Q: What are the starting sequences?

A: The target is the medium/long-chain acyl-CoA thioesterase YigI from Pseudomonadota: MSLSPIQVSQGFNLMLGVQLLDWTAQGVTGQMRLRADMLNSAGIAHGGVYCSLLDFACGVAGCHAPEGEPRKFCVTLSLNTNFIASAVEGDLLTVRARRVGGGSRLFFAEAEIHNEDGALLAKGSGAFRHISPRNQDMRG

The binder is an antibody Fv: VH: EVQLQQSGAELVKPGASVKLSCTASGFDFTSYAIHWVKQRPEQGLEWIGRIVPANGDTRYDPKFQGKATITADTSSNSAYLQVSSLTSEDTAVYYCARRPDDSRALLYWGQGTSVTVSS VL: DIQMTQTTSSLSASLGDRVTISCRASQDISTLLNWYQQKPDGTVKLLIYYASRLQSGVPSRFSGSGSGTDYSLTISNLEQEDVATYFCQQSDDTIWTFGGGTKLEIK

Folding the sequences together gives this model.
Amino acid sequence: MSLSPIQVSQGFNLMLGVQLLDWTAQGVTGQMRLRADMLNSAGIAHGGVYCSLLDFACGVAGCHAPEGEPRKFCVTLSLNTNFIASAVEGDLLTVRARRVGGGSRLFFAEAEIHNEDGALLAKGSGAFRHISPRNQDMRG
Amino acid sequence: EVQLQQSGAELVKPGASVKLSCTASGFDFTSYAIHWVKQRPEQGLEWIGRIVPANGDTRYDPKFQGKATITADTSSNSAYLQVSSLTSEDTAVYYCARRPDDSRALLYWGQGTSVTVSS
Amino acid sequence: DIQMTQTTSSLSASLGDRVTISCRASQDISTLLNWYQQKPDGTVKLLIYYASRLQSGVPSRFSGSGSGTDYSLTISNLEQEDVATYFCQQSDDTIWTFGGGTKLEIK
């Protein structure tokens, strides 16, 4: 057991139930079980669930802070998503994301979702803006 | 049509190793895990493990760690099960299998390969 | 590993009977439970997936139910072709496990 789940979520992301298995400066790996309330009317994963998982992972990848340093936060400016293959209830989805560019104010990230068979389900890329803790508190 | 064609029956001596093959056709081999299942004579089914052909990732039931080795060759669309240090407990039929797109079950099964370990 | 237990190893019934085969998981498997039929010739077929969903091509006299740790397969109106061994199997974990099997015979 080389990885432990990392609790980073509140609100909507807590509802998703994604577990972070690895989170470093180089990127993030997370997993989420596809639940019945995440399906579309055809009985497969809702596209919005893929978008939500990609958005979360990209943001987390760009907001890594070493242990003992203040947590970083961000907001999404854009996210582009390609839906490639479907998933069914009970599937364990793995998202991997990494920062691919940017600076102290803005960053860019990309992510992919795979199922347990190694099939690529979705890809995403986006732009994100760092926010200060004071702005976060004012949202309140 | 999805097909999993397994290699023929094996008669092998104790202490040896055997390598069984499972050749896939009718689907993209790199998009599906291949599972291996053991059944001893007059016994139940035992899940051995599975391989993800795209990257070679494997998962084994702990009972088969060190006994079984699963590999895949994407150029030949084939998965392999190697069983080492054979004993009479390894006498069994070995199946390969694959899940369908719409469930987390084993729908497609190979015909099985009988392995007999005798002196 | 999640242990799958079928306490009845063999079962004898008459043509036309209703038969129920039980399966218990060592922990909650969220209905990620499959049922398989293995004929005497060794052929294995998927019957039920997700505890209660009938696989395409399987006769409607087969049904599954259960949740949490307790699951069952029911065969209504038993026919001669139903002579087989029935296995439950969980796919909730990354390591998949089968129950020990229940052998069904016609008396």
């Amino acid at each position: 057991m080389s990885l432990s789940p990392i609790q980073v979520s509140q609100g909507f992301n807590l509802m998703l139930g994604v577990q972070l298995l690895d989170w470093t400066a180089q990127g993030v790996t997370g997993q989420m079980r596809l639940r019945a309330d995440m399906l579309n009317s055809a009985g497969i994963a809702h596209g919005g669930v893929y978008c939500s998982l990609l958005d979360f992972a990209c943001g987390v990848a760009g907001c890594h802070a070493p242990e003992g340093e203040p947590r970083k936060f961000c907001v999404t400016l854009s996210l582009n998503t390609n839906f490639i293959a479907s998933a069914v209830e009970g599937d364990l989805l793995t998202v991997r994301a990494r920062r691919v560019g940017g600076g102290s104010r803005l960053f860019f990230a990309e992510a992919e979702i795979h199922n347990e068979d190694g099939a690529l389900l979705a890809k995403g890329s986006g732009a994100f803006r760092h926010i200060s803790p004071r702005n976060q508190d004012m949202r309140g | 049509e999805v097909q999993l064609q397994q290699s023929g029956a094996e008669l092998v001596k104790p202490g040896a190793s055997v390598k069984l093959s499972c050749t896939a056709s009718g689907f993209d081999f790199t998009s599906y895990a291949i599972h291996w299942v053991k059944q001893r004579p007059e016994q139940g089914l035992e899940w051995i493990g599975r391989i993800v052909p795209a990257n070679g990732d494997t998962r084994y039931d702990p009972k088969f760690q060190g006994k079984a080795t699963i590999t895949a060759d994407t150029s030949s669309n084939s998965a392999y099960l190697q069983v080492s240090s054979l004993t009479s407990e390894d006498t069994a039929v070995y199946y390969c299998a694959r899940r369908p797109d719409d469930s987390r079950a084993l729908l497609y099964w190979g015909q099985g390969t009988s392995v007999t370990v005798s002196s | 590993d999640i242990q799958m237990t079928q306490t009845t190893s063999s079962l004898s019934a008459s043509l036309g009977d209703r038969v129920t085969i039980s399966c218990r998981a060592s922990q909650d498997i969220s209905t990620l439970l499959n049922w398989y039929q293995q004929k005497p010739d060794g052929t294995v077929k998927l019957l039920i997936y997700y505890a209660s969903r009938l696989q395409s091509g399987v006769p409607s006299r087969f049904s599954g139910s259960g949740s949490g740790t307790d699951y069952s397969l029911t065969i209504s109106n038993l026919e001669q072709e139903d002579v087989a061994t029935y296995f439950c199997q969980q796919s909730d974990d990354t390591i998949w496990t089968f129950g020990g099997g229940t052998k069904l015979e016609i008396k």

Q: Where does it sit?

A: Against target strand residues R33 and G90 to L92, and loop residues A85, V88, E89 and E116 to L120, a largely acidic patch. Binder residues carry HC (heavy chain) or LC (light chain), numbered sequentially along each chain. All structures and outcomes here are computed, not measured. The reference is the best design so far, initially the starting one.

Q: In the model, does HC D102→W + HC R104→Q tighten or loosen the complex?

A: It loosens it greatly, leaving no reliable pose. Both lie in CDR-H3. HC D102 only grazes target V88, but HC R104 forms salt bridges with target D91 and E116 and hydrogen-bonds to the G90 backbone. Neutral glutamine cannot form salt bridges, though the bulky tryptophan may also contribute.

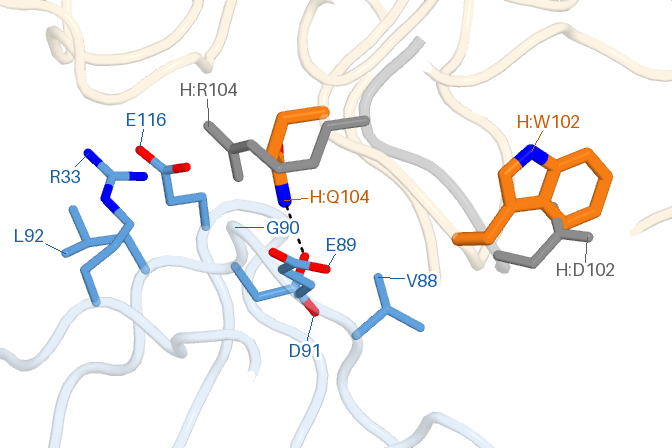
HC D102→W + HC R104→Q near target V88, D91 and E116, with old side chains gray, new ones orange and target residues blue. Here and below, any dashes link polar atoms that lie close in one sampled model; the discussion ignores those that don't recur across predictions.

Q: Is HC Y32→L + HC R99→H predicted to improve on the reference?

A: No, it is a large step backward, with no dependable placement. HC Y32 in CDR-H1 brushes target D117, while HC R99 in CDR-H3 packs against D117 and salt-bridges to D91. Shorter, mostly neutral histidine probably forfeits that bridge, but the two mutations cannot be separated.

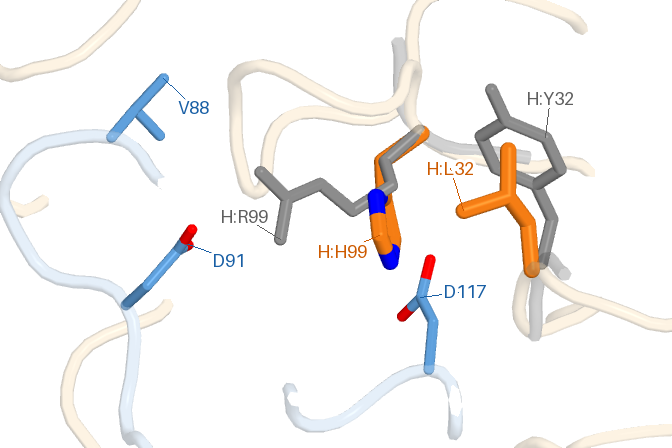
HC Y32→L + HC R99→H, overlaid on the reference pose, near target D91 and D117.

Q: Is HC R104→Y alone likely to gain or lose affinity?

A: Likely to lose a great deal, and the model cannot settle on a pose. Tyrosine offers bulk and a hydroxyl, but no positive charge for target D91 and E116. Replacing this arginine is enough by itself to upset the modelled interface.

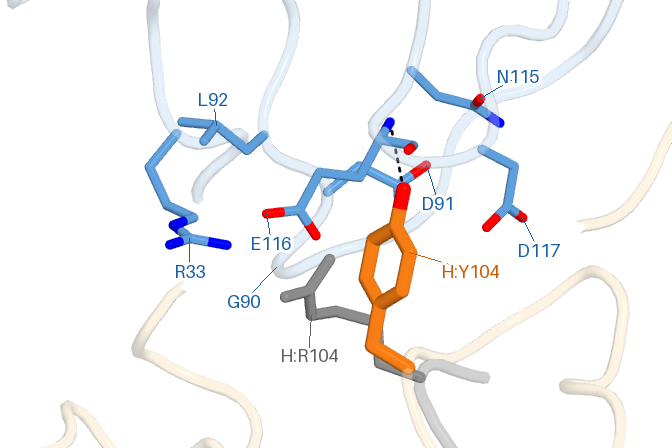
HC R104→Y near target G90, D91 and E116.

Q: Suppose someone swaps in HC R104→Y + LC R53→K. Is that an upgrade?

A: No, a large predicted downgrade, again without a trustworthy pose. LC R53 in CDR-L2 has no steady target contact, and this charge-preserving swap does not rescue the tyrosine variant.

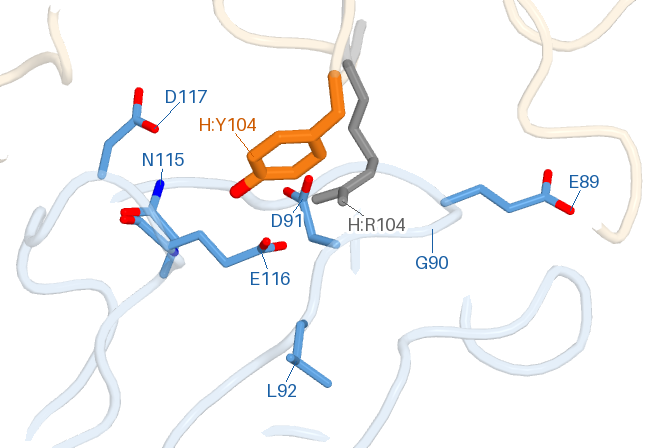
HC R104→Y, overlaid on the reference pose, near target D91 and E116.

Q: Does HC S31→V tighten or loosen the modelled complex?

A: It loosens it, and the pose becomes uncertain. This CDR-H1 serine lightly touches target D117 and A119. A branched, nonpolar valine may sit poorly beside the aspartate, though such faint contacts explain little.

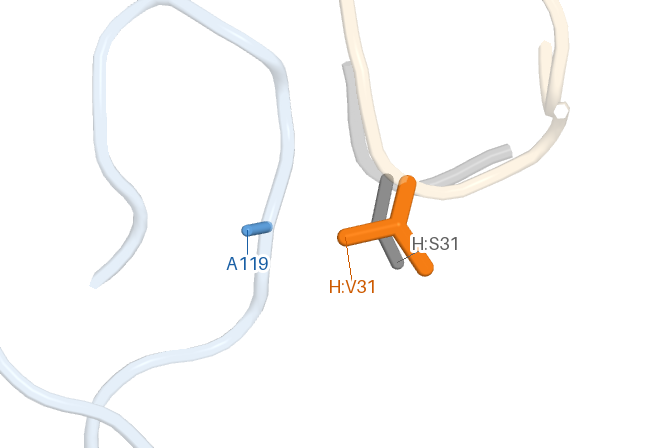
HC S31→V, overlaid on the reference pose, near target A119.

Q: Is HC A33→N + LC T94→V a predicted improvement?

A: No, it falls far behind, with no convincing pose. HC A33 in CDR-H1 packs against target D117, and LC T94 in CDR-L3 skims L92 and E116. Asparagine may crowd the loop, and valine removes a hydroxyl near an acid; either could be responsible.

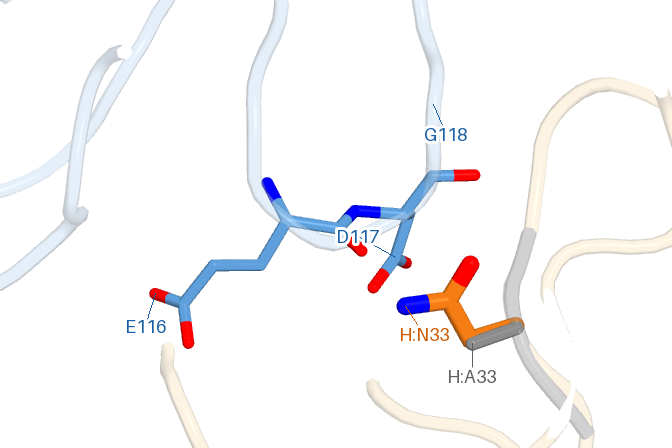
HC A33→N, overlaid on the reference pose, near target E116, D117 and G118.

Q: What is the likely effect of HC Y32→R + LC R53→K on affinity?

A: A likely loss, with the placement in doubt. HC Y32 only brushes target D117, and LC R53 has no stable partner, so the contacts do not explain it. A new positive charge near this acidic patch is apparently no guarantee of a gain.

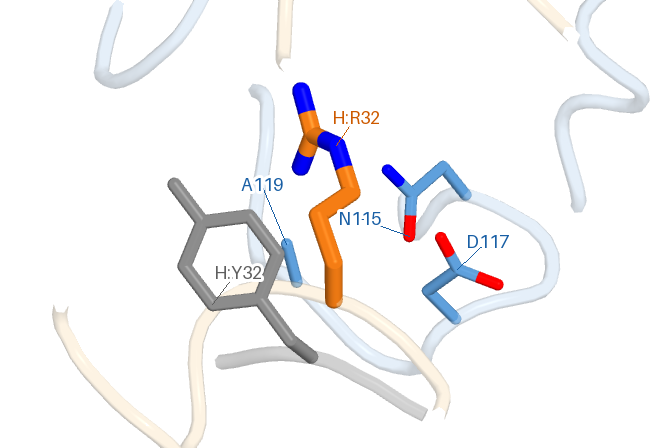
HC Y32→R near target N115, D117 and A119.

Q: Would swapping in HC A33→F be an upgrade?

A: No, a large predicted downgrade that leaves no reliable pose. Alanine's methyl group already rests against target D117, so a phenyl ring probably has no room. Crowding would fit the asparagine result too.

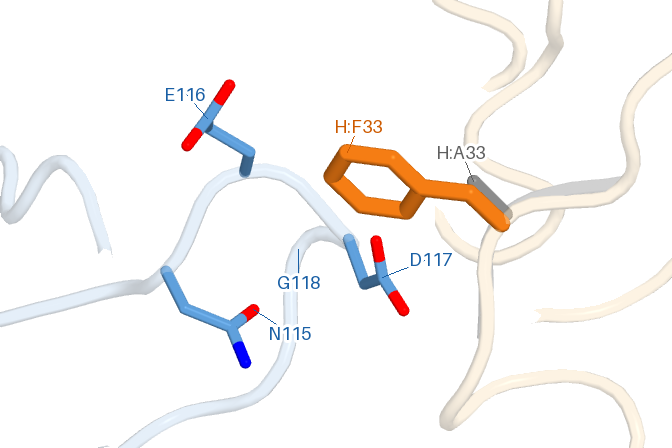
HC A33→F, overlaid on the reference pose, near target E116, D117 and G118.

Q: In the model, does HC S31→R tighten or loosen the complex?

A: It tightens it, and this design becomes the reference. Where serine only grazes target D117 and A119, arginine packs against A119. Its long, flexible chain plausibly reaches a surface that serine and valine are too short to cover. Its charge may suit the acidic surroundings, although no salt bridge appears.

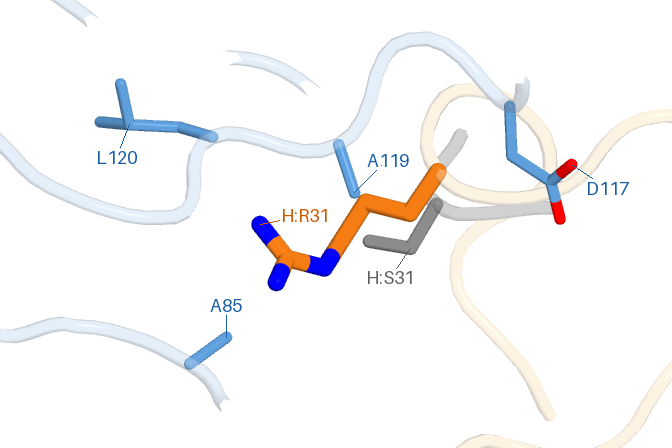
HC S31→R near target D117, A119 and L120.

Q: Is HC T58→A + HC D102→S predicted to beat that reference?

A: Yes, it is an improvement, and both mutations carry forward. HC position 58 in CDR-H2 has no steady contact before or after, and HC S102 brushes target V88 as the aspartate does. LC Y50 moves its hydrogen bond with target E89 onto that residue's backbone. Removing a negative charge near an acidic surface could help, but neither mutation can be credited alone.

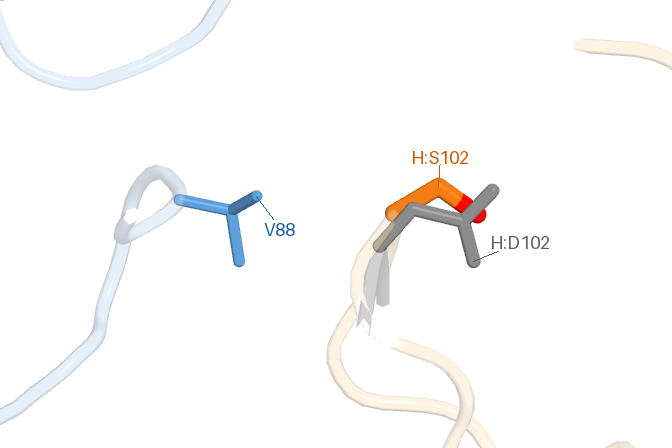
HC D102→S near target V88.

Q: Is HC D101→N likely to gain or lose affinity?

A: Likely to lose it. Either side chain at this CDR-H3 position only skims target S86 and V88, so the contacts give no reason. The shapes are similar, which suggests that the charge matters, perhaps in holding the binder's own loop.

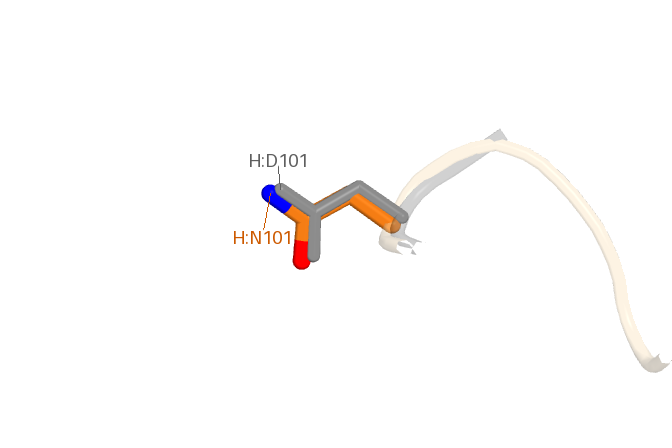
HC D101→N, with no target residue close enough to be drawn.

Q: Suppose HC R104→H goes in. Is that an upgrade?

A: No, a large predicted downgrade. Histidine still packs against target G90 and D91, but hydrogen bonds replace the salt bridges to D91 and E116, and the bond to the G90 backbone goes. HC A33 also loses a backbone hydrogen bond to target D117. New contacts, including salt bridges from HC R99 to target D117 and LC R53 to target E89, do not compensate. Arginine's charge and reach together seem to matter.

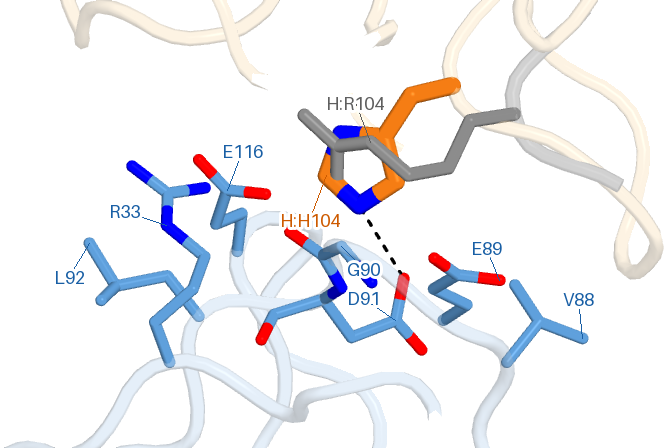
HC R104→H near target G90, D91 and E116.

Q: Does HC V52→A tighten or loosen the modelled complex?

A: It tightens it, giving a new reference. Alanine at this CDR-H2 position packs against target D117 just as valine does. In addition, HC R50 gains a hydrogen bond to the target E116 backbone, and LC L32 gains packing against target G90. The smaller side chain may let the loop settle closer.

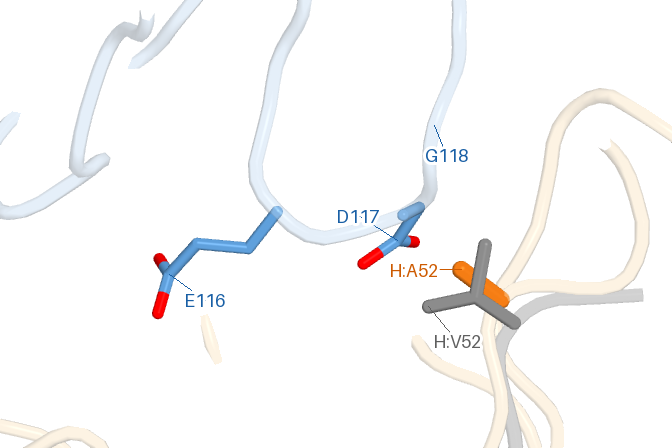
HC V52→A near target E116, D117 and G118.

Q: Is HC D101→E a predicted improvement?

A: No, it is roughly equal, so the reference stays. Aspartate grazes target V88, while the longer glutamate hydrogen-bonds to target S86 for no net gain. The result fits the idea that keeping the negative charge is what counts.

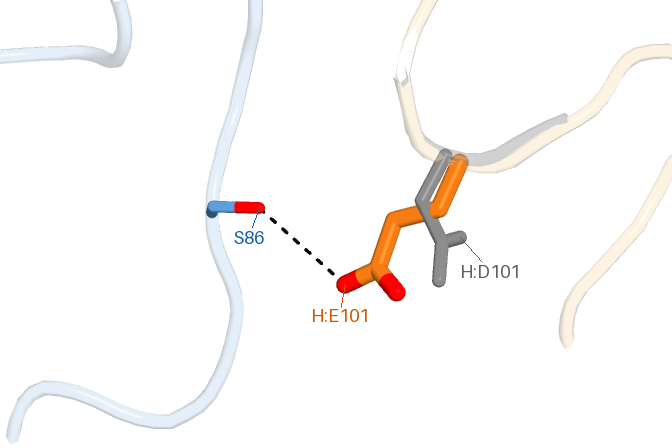
HC D101→E near target S86.

Q: Is HC D101→I likely to gain or lose affinity?

A: Likely to lose a great deal. Isoleucine trades the light touch on target V88 for packing against S86. Meanwhile HC A33 loses its backbone hydrogen bond to target D117, LC L32 leaves target G90, and the hydrogen bond from LC Y50 to target E89 shifts off the backbone. A branched, uncharged residue may disturb CDR-H3 and so the wider fit.

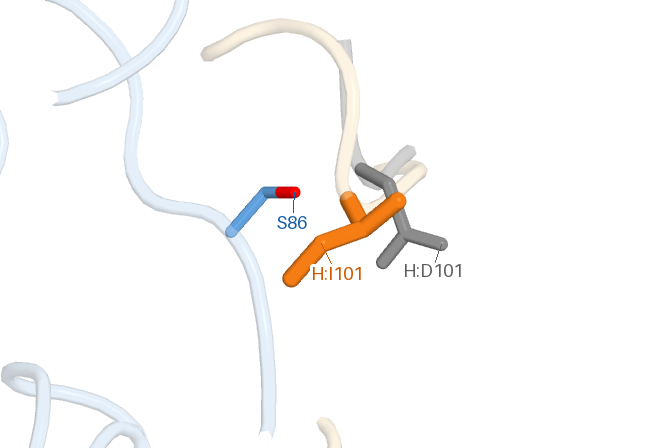
HC D101→I near target S86.

Q: Which design is best overall?

A: The one with HC S31→R + HC V52→A + HC T58→A + HC D102→S. It is predicted to bind far better than the start, with a confidently modelled interface: VH: EVQLQQSGAELVKPGASVKLSCTASGFDFTRYAIHWVKQRPEQGLEWIGRIAPANGDARYDPKFQGKATITADTSSNSAYLQVSSLTSEDTAVYYCARRPDSSRALLYWGQGTSVTVSS VL: DIQMTQTTSSLSASLGDRVTISCRASQDISTLLNWYQQKPDGTVKLLIYYASRLQSGVPSRFSGSGSGTDYSLTISNLEQEDVATYFCQQSDDTIWTFGGGTKLEIK

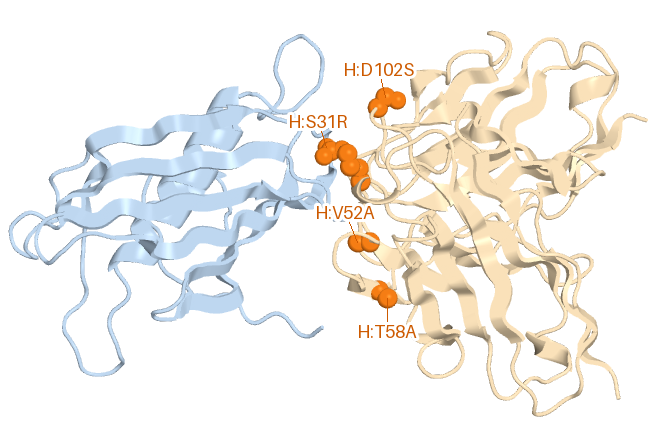
The whole final complex, with the target pale blue, the binder pale orange and side chains that differ from the start as orange spheres.

Q: What does this target want from a binder?

A: The predictions favor arginine at HC 104, bridging target D91 and E116 despite the like charge of target R33 nearby. They support keeping HC R99 against target D91, though it changes only within a pair of mutations. Around target D117 they favor small side chains, alanine at HC 33 and HC 52, with HC R50 reaching the target E116 backbone. At HC 31 they favor a long arginine, which in the final design packs against target A119 and hydrogen-bonds to the L120 backbone. LC L32 and LC Y50 complete the interface at target G90 and E89.

They also favor an acid at HC 101, despite its slight contact, and the pairing of HC A58 with HC S102. They argue against replacing HC R104, adding bulk at HC 33, putting valine at HC 31, or neutralizing HC 101.